# Side-chain swaps in a nanobody directed at a Spo0A homolog

The target was a stage 0 sporulation protein A homolog from Eubacteriales, possibly a single domain of it. The site spanned helices, neighbouring strands and their connecting loops. All structures and changes in binding were computed, and none was checked by experiment.

Target sequence: MRNIIIISKNDELKRQLTSILTCTGYPHIYSSYDCMKTLSLVYRLNPKLIIIDMELPSIIFNDLLKLFSQPMKKIMLFIAPHSDVDANILILIKKGYSHFVIHPITEQLLINQVKEIMDQDNS

Starting nanobody: QVQLVESGGGLVQAGGSLRLSCAASGFTSRILIMAWYRQAPGKEREWVAAINTGDDDTKYADSVKGRFTISRDNAKNTVYLQMNSLKPEDTAVYYCYVLSTSNYWGQGTQVTVSA

This is the structural model for those sequences.
Amino acid sequence: MRNIIIISKNDELKRQLTSILTCTGYPHIYSSYDCMKTLSLVYRLNPKLIIIDMELPSIIFNDLLKLFSQPMKKIMLFIAPHSDVDANILILIKKGYSHFVIHPITEQLLINQVKEIMDQDNS
Amino acid sequence: QVQLVESGGGLVQAGGSLRLSCAASGFTSRILIMAWYRQAPGKEREWVAAINTGDDDTKYADSVKGRFTISRDNAKNTVYLQMNSLKPEDTAVYYCYVLSTSNYWGQGTQVTVSA
Repeated sequence: MRNIIIISKNDELKRQLTSILTCTGYPHIYSSYDCMKTLSLVYRLNPKLIIIDMELPSIIFNDLLKLFSQPMKKIMLFIAPHSDVDANILILIKKGYSHFVIHPITEQLLINQVKEIMDQDNS
Repeated sequence: QVQLVESGGGLVQAGGSLRLSCAASGFTSRILIMAWYRQAPGKEREWVAAINTGDDDTKYADSVKGRFTISRDNAKNTVYLQMNSLKPEDTAVYYCYVLSTSNYWGQGTQVTVSA
């Protein structure tokens, strides 16, 4: 089962992501922005993809990132606003993250990253 | 029609130097970050160096600091990795990475450092 967790407080983004994912063959979608709920979902579901909204308040965002071990960094996809690209993304790249989609999101951009992440277990 | 073409890999003795190039073409949106990653046999791909195209701020993995320099040619959308004082542990396939509206990977160029 290919479980996806969306971490965002933005209802419009969550609906957009859910619509695209469901319509393209990924119907097992869960959402949270609370650290304890997110940890519980990760443990119970063993997700194949975690999509995190970079527009979360920085305290919440940083606390959530502390939950993820080194192997989990490979399944993280960040949704970035254009305005935050320089400093925050370079910091994430240095920490070992490499999967990003920058607003505005298109179906093609999102699904290309989803497939890349989902397929890496076979390498 | 995005393409990332790496070049400059090869075989070199320890202590030697190589310069990698990656030419980026077919992007319809601005390139925001260019970077190099590497993957040694049996290991996970790891980040090496990155440059922000807006202000040319650079960052390096600790294992390559002081030996490797990332740079770019703004007019040609080309990123370089100057690799000096090469060690056998630098042996890997080196991948170009570009962030525009999302991230893109090159196909890789082999670097082999012999003792």

Numbering runs sequentially along each chain and follows no antibody scheme. Every swap was made in the binder, on the current lead (the best design up to that point).

## CDR3 and CDR2 at the strands and helix

Following p.Tyr97Gln, predicted affinity fell sharply from that of the starting design. In CDR3, the tyrosine had packed against target Ile93 and Ser98 and hydrogen-bonded to the Ser98 backbone. The mutant could not be placed reliably, suggesting that a flexible amide could not replace the ring and its hydroxyl.

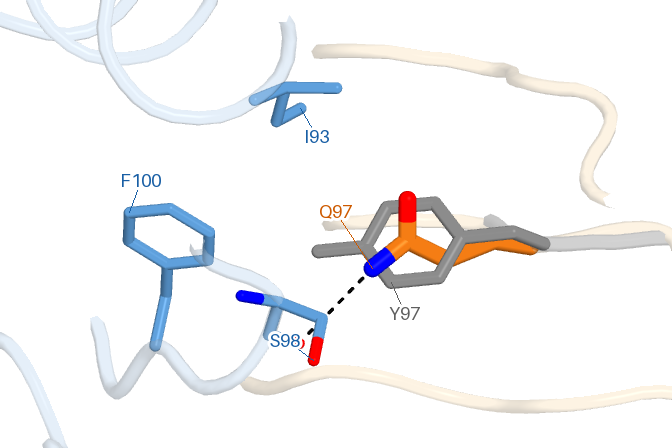
Position 97 in p.Tyr97Gln beside target Ile93, Ser98 and Phe100, with the old side chain gray, the new one orange and target residues blue. Throughout, dashed lines are the polar contacts of just the one model drawn; the text goes by what most predictions agree on, which may be fewer bonds.

Together, p.Asn52Thr and p.Asn103Pro were predicted to improve binding, and this mutant became the current lead. In CDR2, threonine packed against target Asp86 and Leu90, which asparagine had only grazed. Proline gave up hydrogen bonds to target Phe100 and Gln113 and rested against Gln113 instead. Binder Arg30 also gained a salt bridge to target Asp86, while some packing elsewhere was rearranged. Neither swap could be credited alone.

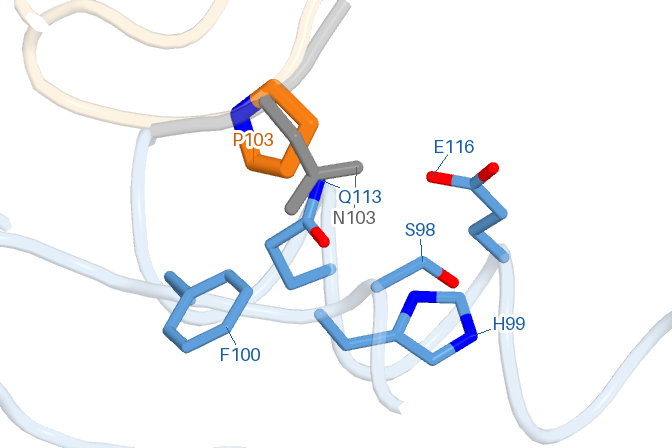
The p.Asn103Pro swap near target Phe100, Gln113 and Glu116.

Compared with the current lead, p.Lys59Asp was predicted to preserve affinity, and it was not retained. Aspartate kept this CDR2 position's contact with target Leu90 and added packing and a salt bridge with Lys94. The cost of stripping water from the charges may have offset their attraction.

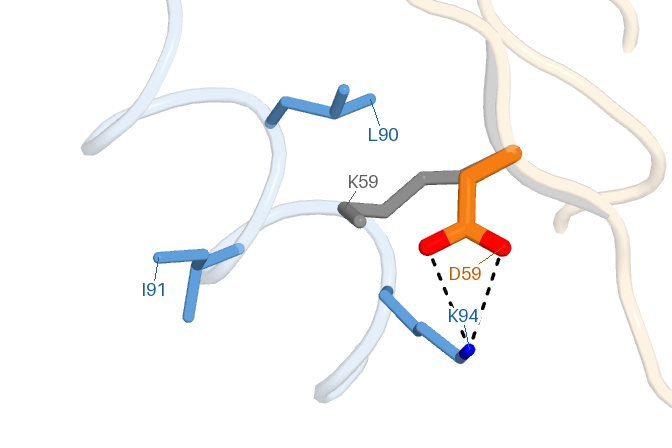
The p.Lys59Asp swap with target Leu90, Ile91 and Lys94.

With p.Ser102Ile, modelled binding rose, and the mutant became the current lead. Serine had only brushed the target, whereas isoleucine packed against its Val101, Leu109, Asn112 and Gln113. The larger, branched side chain presumably buried nonpolar surface between strand and helix.

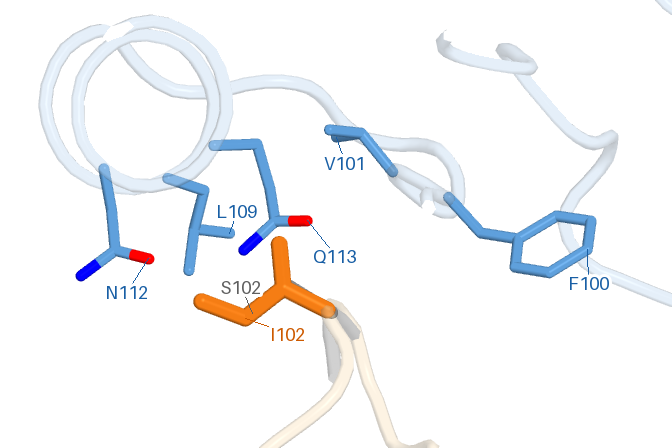
The p.Ser102Ile swap among target Val101, Leu109, Asn112 and Gln113.

After p.Tyr97Lys with p.Ile102Val, predicted affinity dropped steeply below that of the current lead, and no dependable pose emerged. Lysine replaced the ring beside target Ile93 with a flexible, charged chain, and valine shortened the side chain facing target Leu109. The earlier glutamine mutant suggested that losing the tyrosine could have been enough.

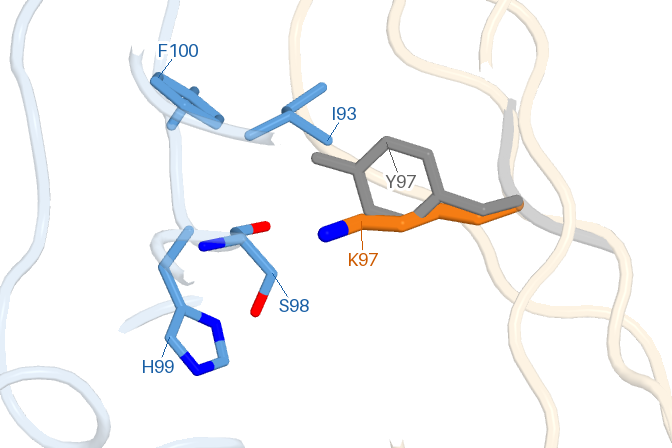
The p.Tyr97Lys swap, laid onto the earlier design's pose, near target Ile93, Ser98 and Phe100.

## CDR1 and its neighbouring loops

Combining p.Ile33Val with p.Ile102Ser was predicted to impair binding. In CDR1, Ile33 had packed against target Ile89, Leu90 and Ile93, but the shorter valine held only Ile93. Serine gave up the packing gained at position 102 and, judging from the reverse swap, likely contributed.

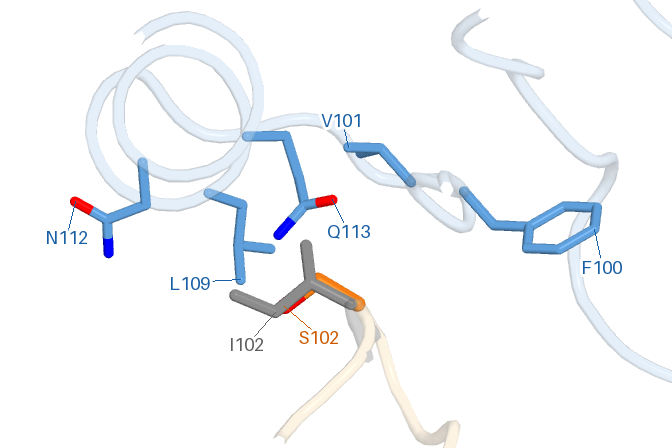
The p.Ile102Ser swap with target Val101, Leu109, Asn112 and Gln113.

The pair p.Thr52Ser and p.Asp57Pro was predicted to leave affinity about level with the current lead, which stayed in place. Serine still packed against target Asp86 and Leu90, while proline loosened the contact that Asp57 had made with Leu90. These CDR2 positions seemed to allow some variation.

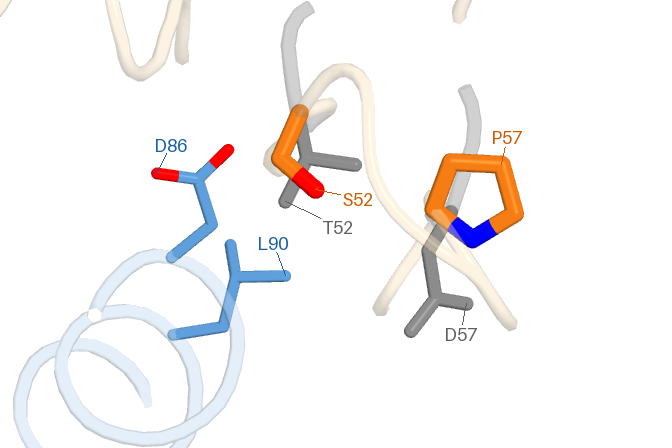
The p.Thr52Ser and p.Asp57Pro swaps beside target Asp86 and Leu90.

When p.Ile33Met and p.Ser100Thr were tried, modelled binding fell markedly. Methionine reached the same three target residues as isoleucine, and position 100 in CDR3 still only skimmed target Ile102, so local contacts explained little. Elsewhere, the salt bridge from binder Arg30 to target Asp86 disappeared and other packing changed, hinting that the loops sat differently.

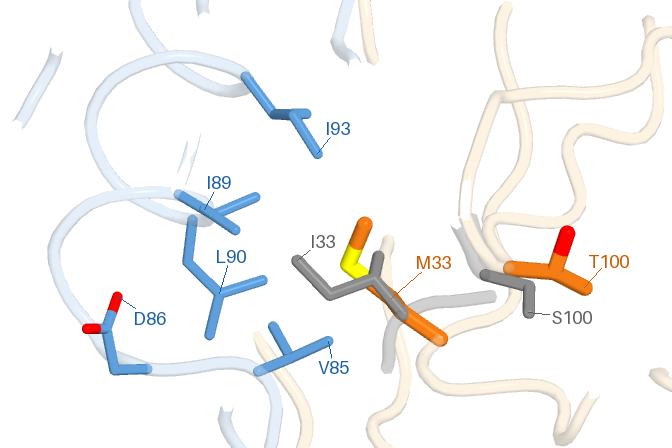
The p.Ile33Met and p.Ser100Thr swaps, with target Asp86, Ile89, Leu90 and Ile93.

Predicted affinity following p.Thr52Ser and p.Tyr97His was far below that of the current lead. No trustworthy pose was obtained. Because Ser52 had been tolerated in another pairing, histidine was the likelier cause: its smaller, more polar ring may have matched neither tyrosine's packing on target Ile93 nor its reach to Ser98.

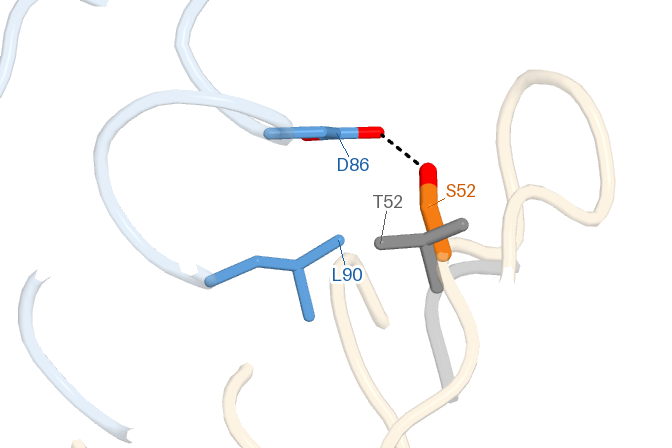
The p.Thr52Ser swap next to target Asp86 and Leu90.

The combination of p.Ile33Trp and p.Thr101Leu was computed to impair binding severely, and it too lacked a reliable pose. Tryptophan may have been too bulky for the helix face around target Leu90. In CDR3, Thr101 had formed a backbone-to-backbone hydrogen bond with target Ile102 and packed against Leu109. The two effects could not be separated.

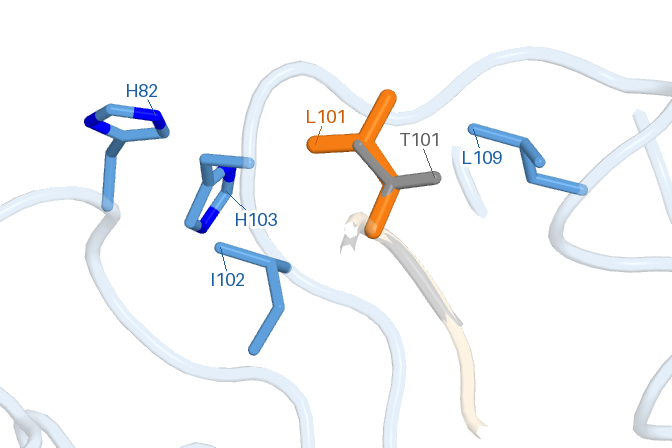
The p.Thr101Leu swap near target His82, Ile102, His103 and Leu109.

## CDR3 along the target strand, with flanking contacts

Relative to the current lead, p.Leu99Gly was predicted to reduce affinity greatly. Leucine had packed against target Ile89 and Phe100, whereas glycine made no lasting contact. The binder shifted and lost interactions from Arg30, Leu32 and Thr52, suggesting that the leucine seated the wider interface.

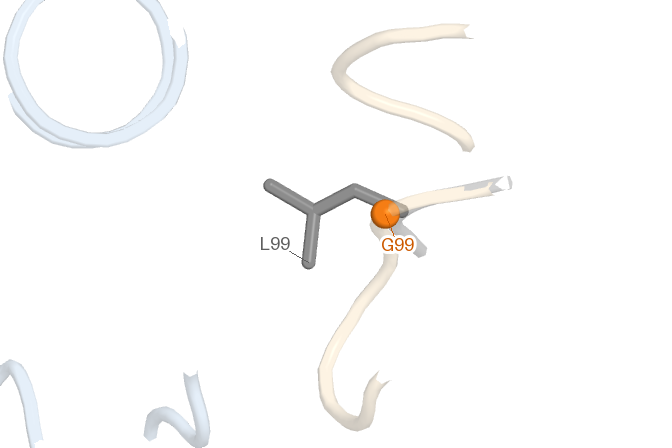
The p.Leu99Gly swap, with the old binder laid onto the new pose and no target residue near enough to draw.

With p.Ser100Asn and p.Tyr104Gly, binding dropped in the model. Position 100 remained at the fringe of target Ile102, and glycine lost tyrosine's faint contact with target Leu109. Such small changes hardly explained the result, although glycine may have made CDR3 more flexible.

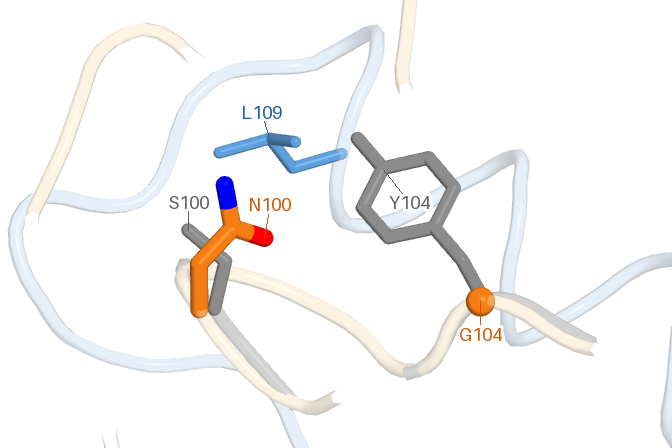
The p.Ser100Asn and p.Tyr104Gly swaps with target Leu109.

After p.Lys59Arg and p.Tyr97Ser, predicted affinity decreased sharply against the current lead. Arginine kept contact with target Leu90 but not with Lys94, which the lysine touched in this lead. Serine made none of tyrosine's contacts, and binder Leu99, Pro103 and Trp105 lost interactions too. The pattern again suggested that Tyr97 supported its neighbours.

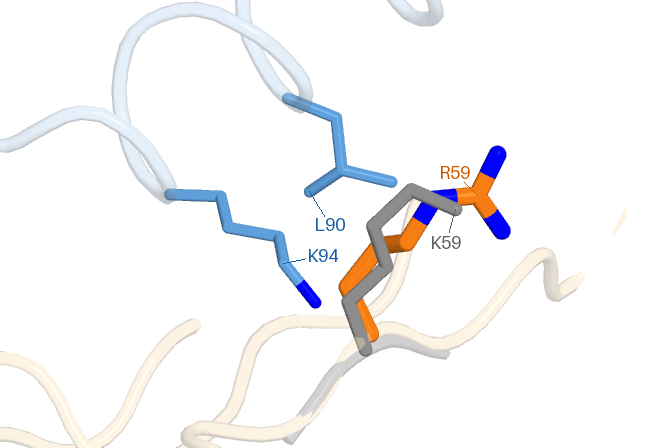
The p.Lys59Arg swap beside target Leu90 and Lys94.

Jointly, p.Ile51Met and p.Thr101Glu were predicted to strengthen binding, and this mutant became the current lead. In CDR2, methionine just reached target Leu90, where isoleucine had made no consistent contact. Glutamate kept threonine's backbone hydrogen bond to target Ile102 and its packing on Leu109. These near-identical contacts did not account for the gain or assign it to either swap.

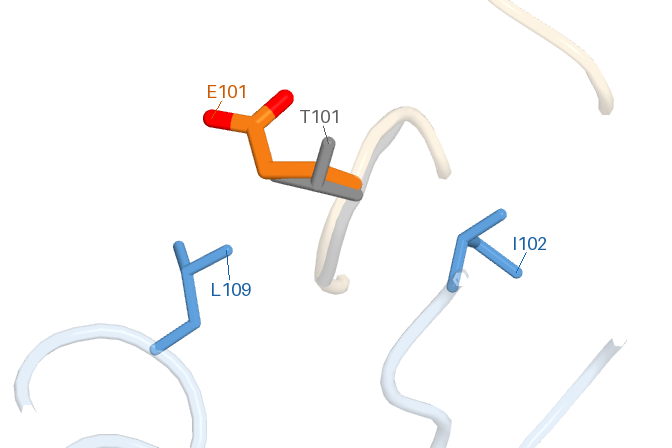
The p.Thr101Glu swap with target Ile102 and Leu109.

Compared with the current lead, p.Tyr97Phe with p.Pro103Gln was predicted to reduce affinity substantially. Phenylalanine still packed against target Ile93 but, lacking a hydroxyl, lost the bond to Ser98. Glutamine packed against target Ser98 and His99 and hydrogen-bonded to Phe100 and Gln113, while binder Arg30, Leu32 and Asp57 lost contacts. The hydroxyl may have mattered, though its removal was not tested alone.

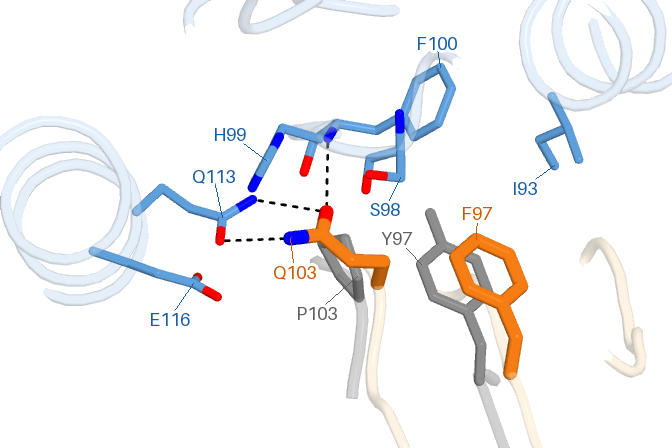
The p.Pro103Gln and p.Tyr97Phe swaps among target Ile93, Ser98, Phe100 and Gln113.

When p.Leu99Tyr and p.Ser100Pro were tried, modelled binding fell steeply, and the pose was uncertain. Tyrosine may have crowded the space leucine filled against target Ile89 and Phe100. Proline, replacing a serine that scarcely met the target, may have distorted the adjoining backbone.

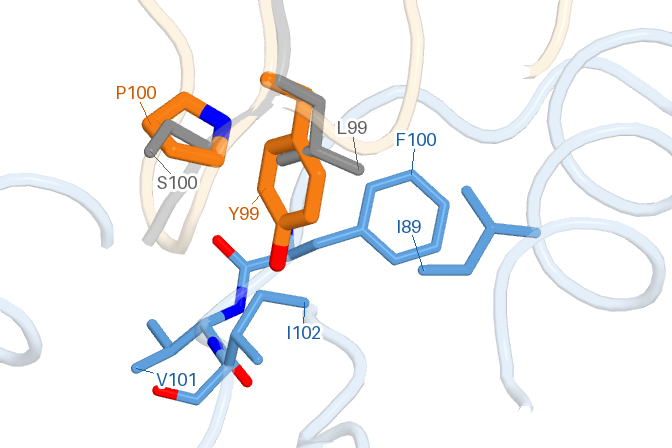
The p.Leu99Tyr and p.Ser100Pro swaps, laid onto the earlier design's pose, near target Ile89, Phe100 and Ile102.

Following p.Ile33Val and p.Ser100Thr, predicted affinity declined from that of the current lead. Valine only grazed target Ile89, Leu90 and Ile93, where isoleucine had packed, and position 100 stayed marginal. Weaker helix packing was the more visible explanation, but neither swap was isolated.

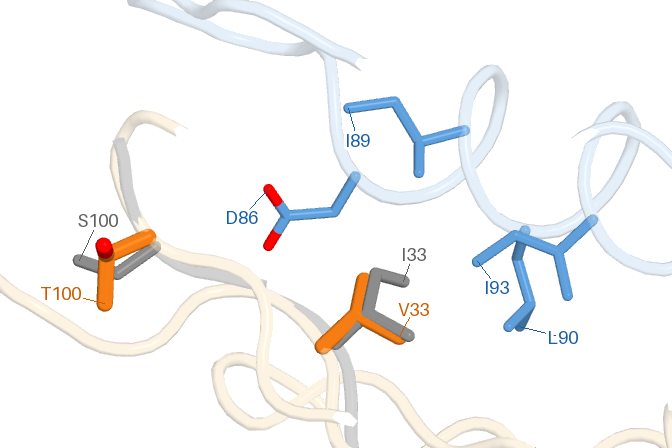
The p.Ile33Val and p.Ser100Thr swaps, with target Asp86, Ile89, Leu90 and Ile93.

## The interface as a whole

The best design carried p.Ile51Met, p.Asn52Thr, p.Thr101Glu, p.Ser102Ile and p.Asn103Pro. It was predicted to bind far better than the start, with a confidently modelled interface.

Final nanobody: QVQLVESGGGLVQAGGSLRLSCAASGFTSRILIMAWYRQAPGKEREWVAAMTTGDDDTKYADSVKGRFTISRDNAKNTVYLQMNSLKPEDTAVYYCYVLSEIPYWGQGTQVTVSA

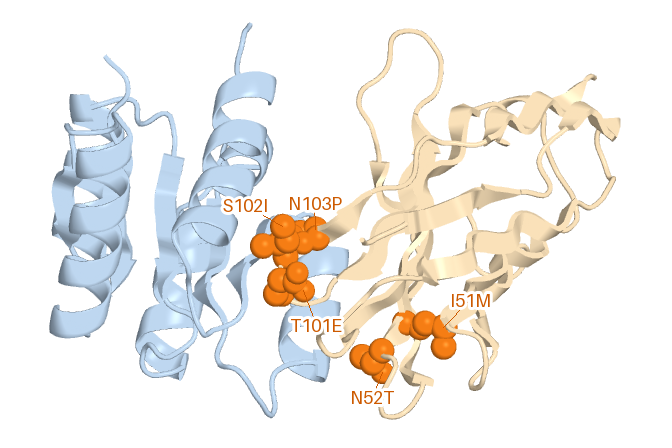
The final complex, with the target pale blue, the binder pale orange and side chains that differ from the start as orange spheres.

The predictions favored a fitted hydrophobic core: binder Ile33 against target Ile89, Leu90 and Ile93, binder Leu99 against target Ile89 and Phe100, and binder Tyr97 laying its ring on target Ile93 while bonding to the Ser98 backbone. Further along CDR3, they favored a backbone hydrogen bond from position 101 to target Ile102, and a branched nonpolar side chain at binder position 102 facing target Val101 and Leu109, the only gain traced to a single swap.

Around this core, the favored design paired binder Arg30 with target Asp86, binder Glu44 with target Lys74 and binder Trp105 with target Glu116. Thr52 with Pro103, and Met51 with Glu101, were supported only as pairs. Binder positions 52, 57 and 59 appeared more tolerant, and an added salt bridge to target Lys94 brought no predicted benefit. The predictions argued against replacing Tyr97, shrinking or enlarging the side chains at 33 and 99, or returning binder position 102 to a small polar residue.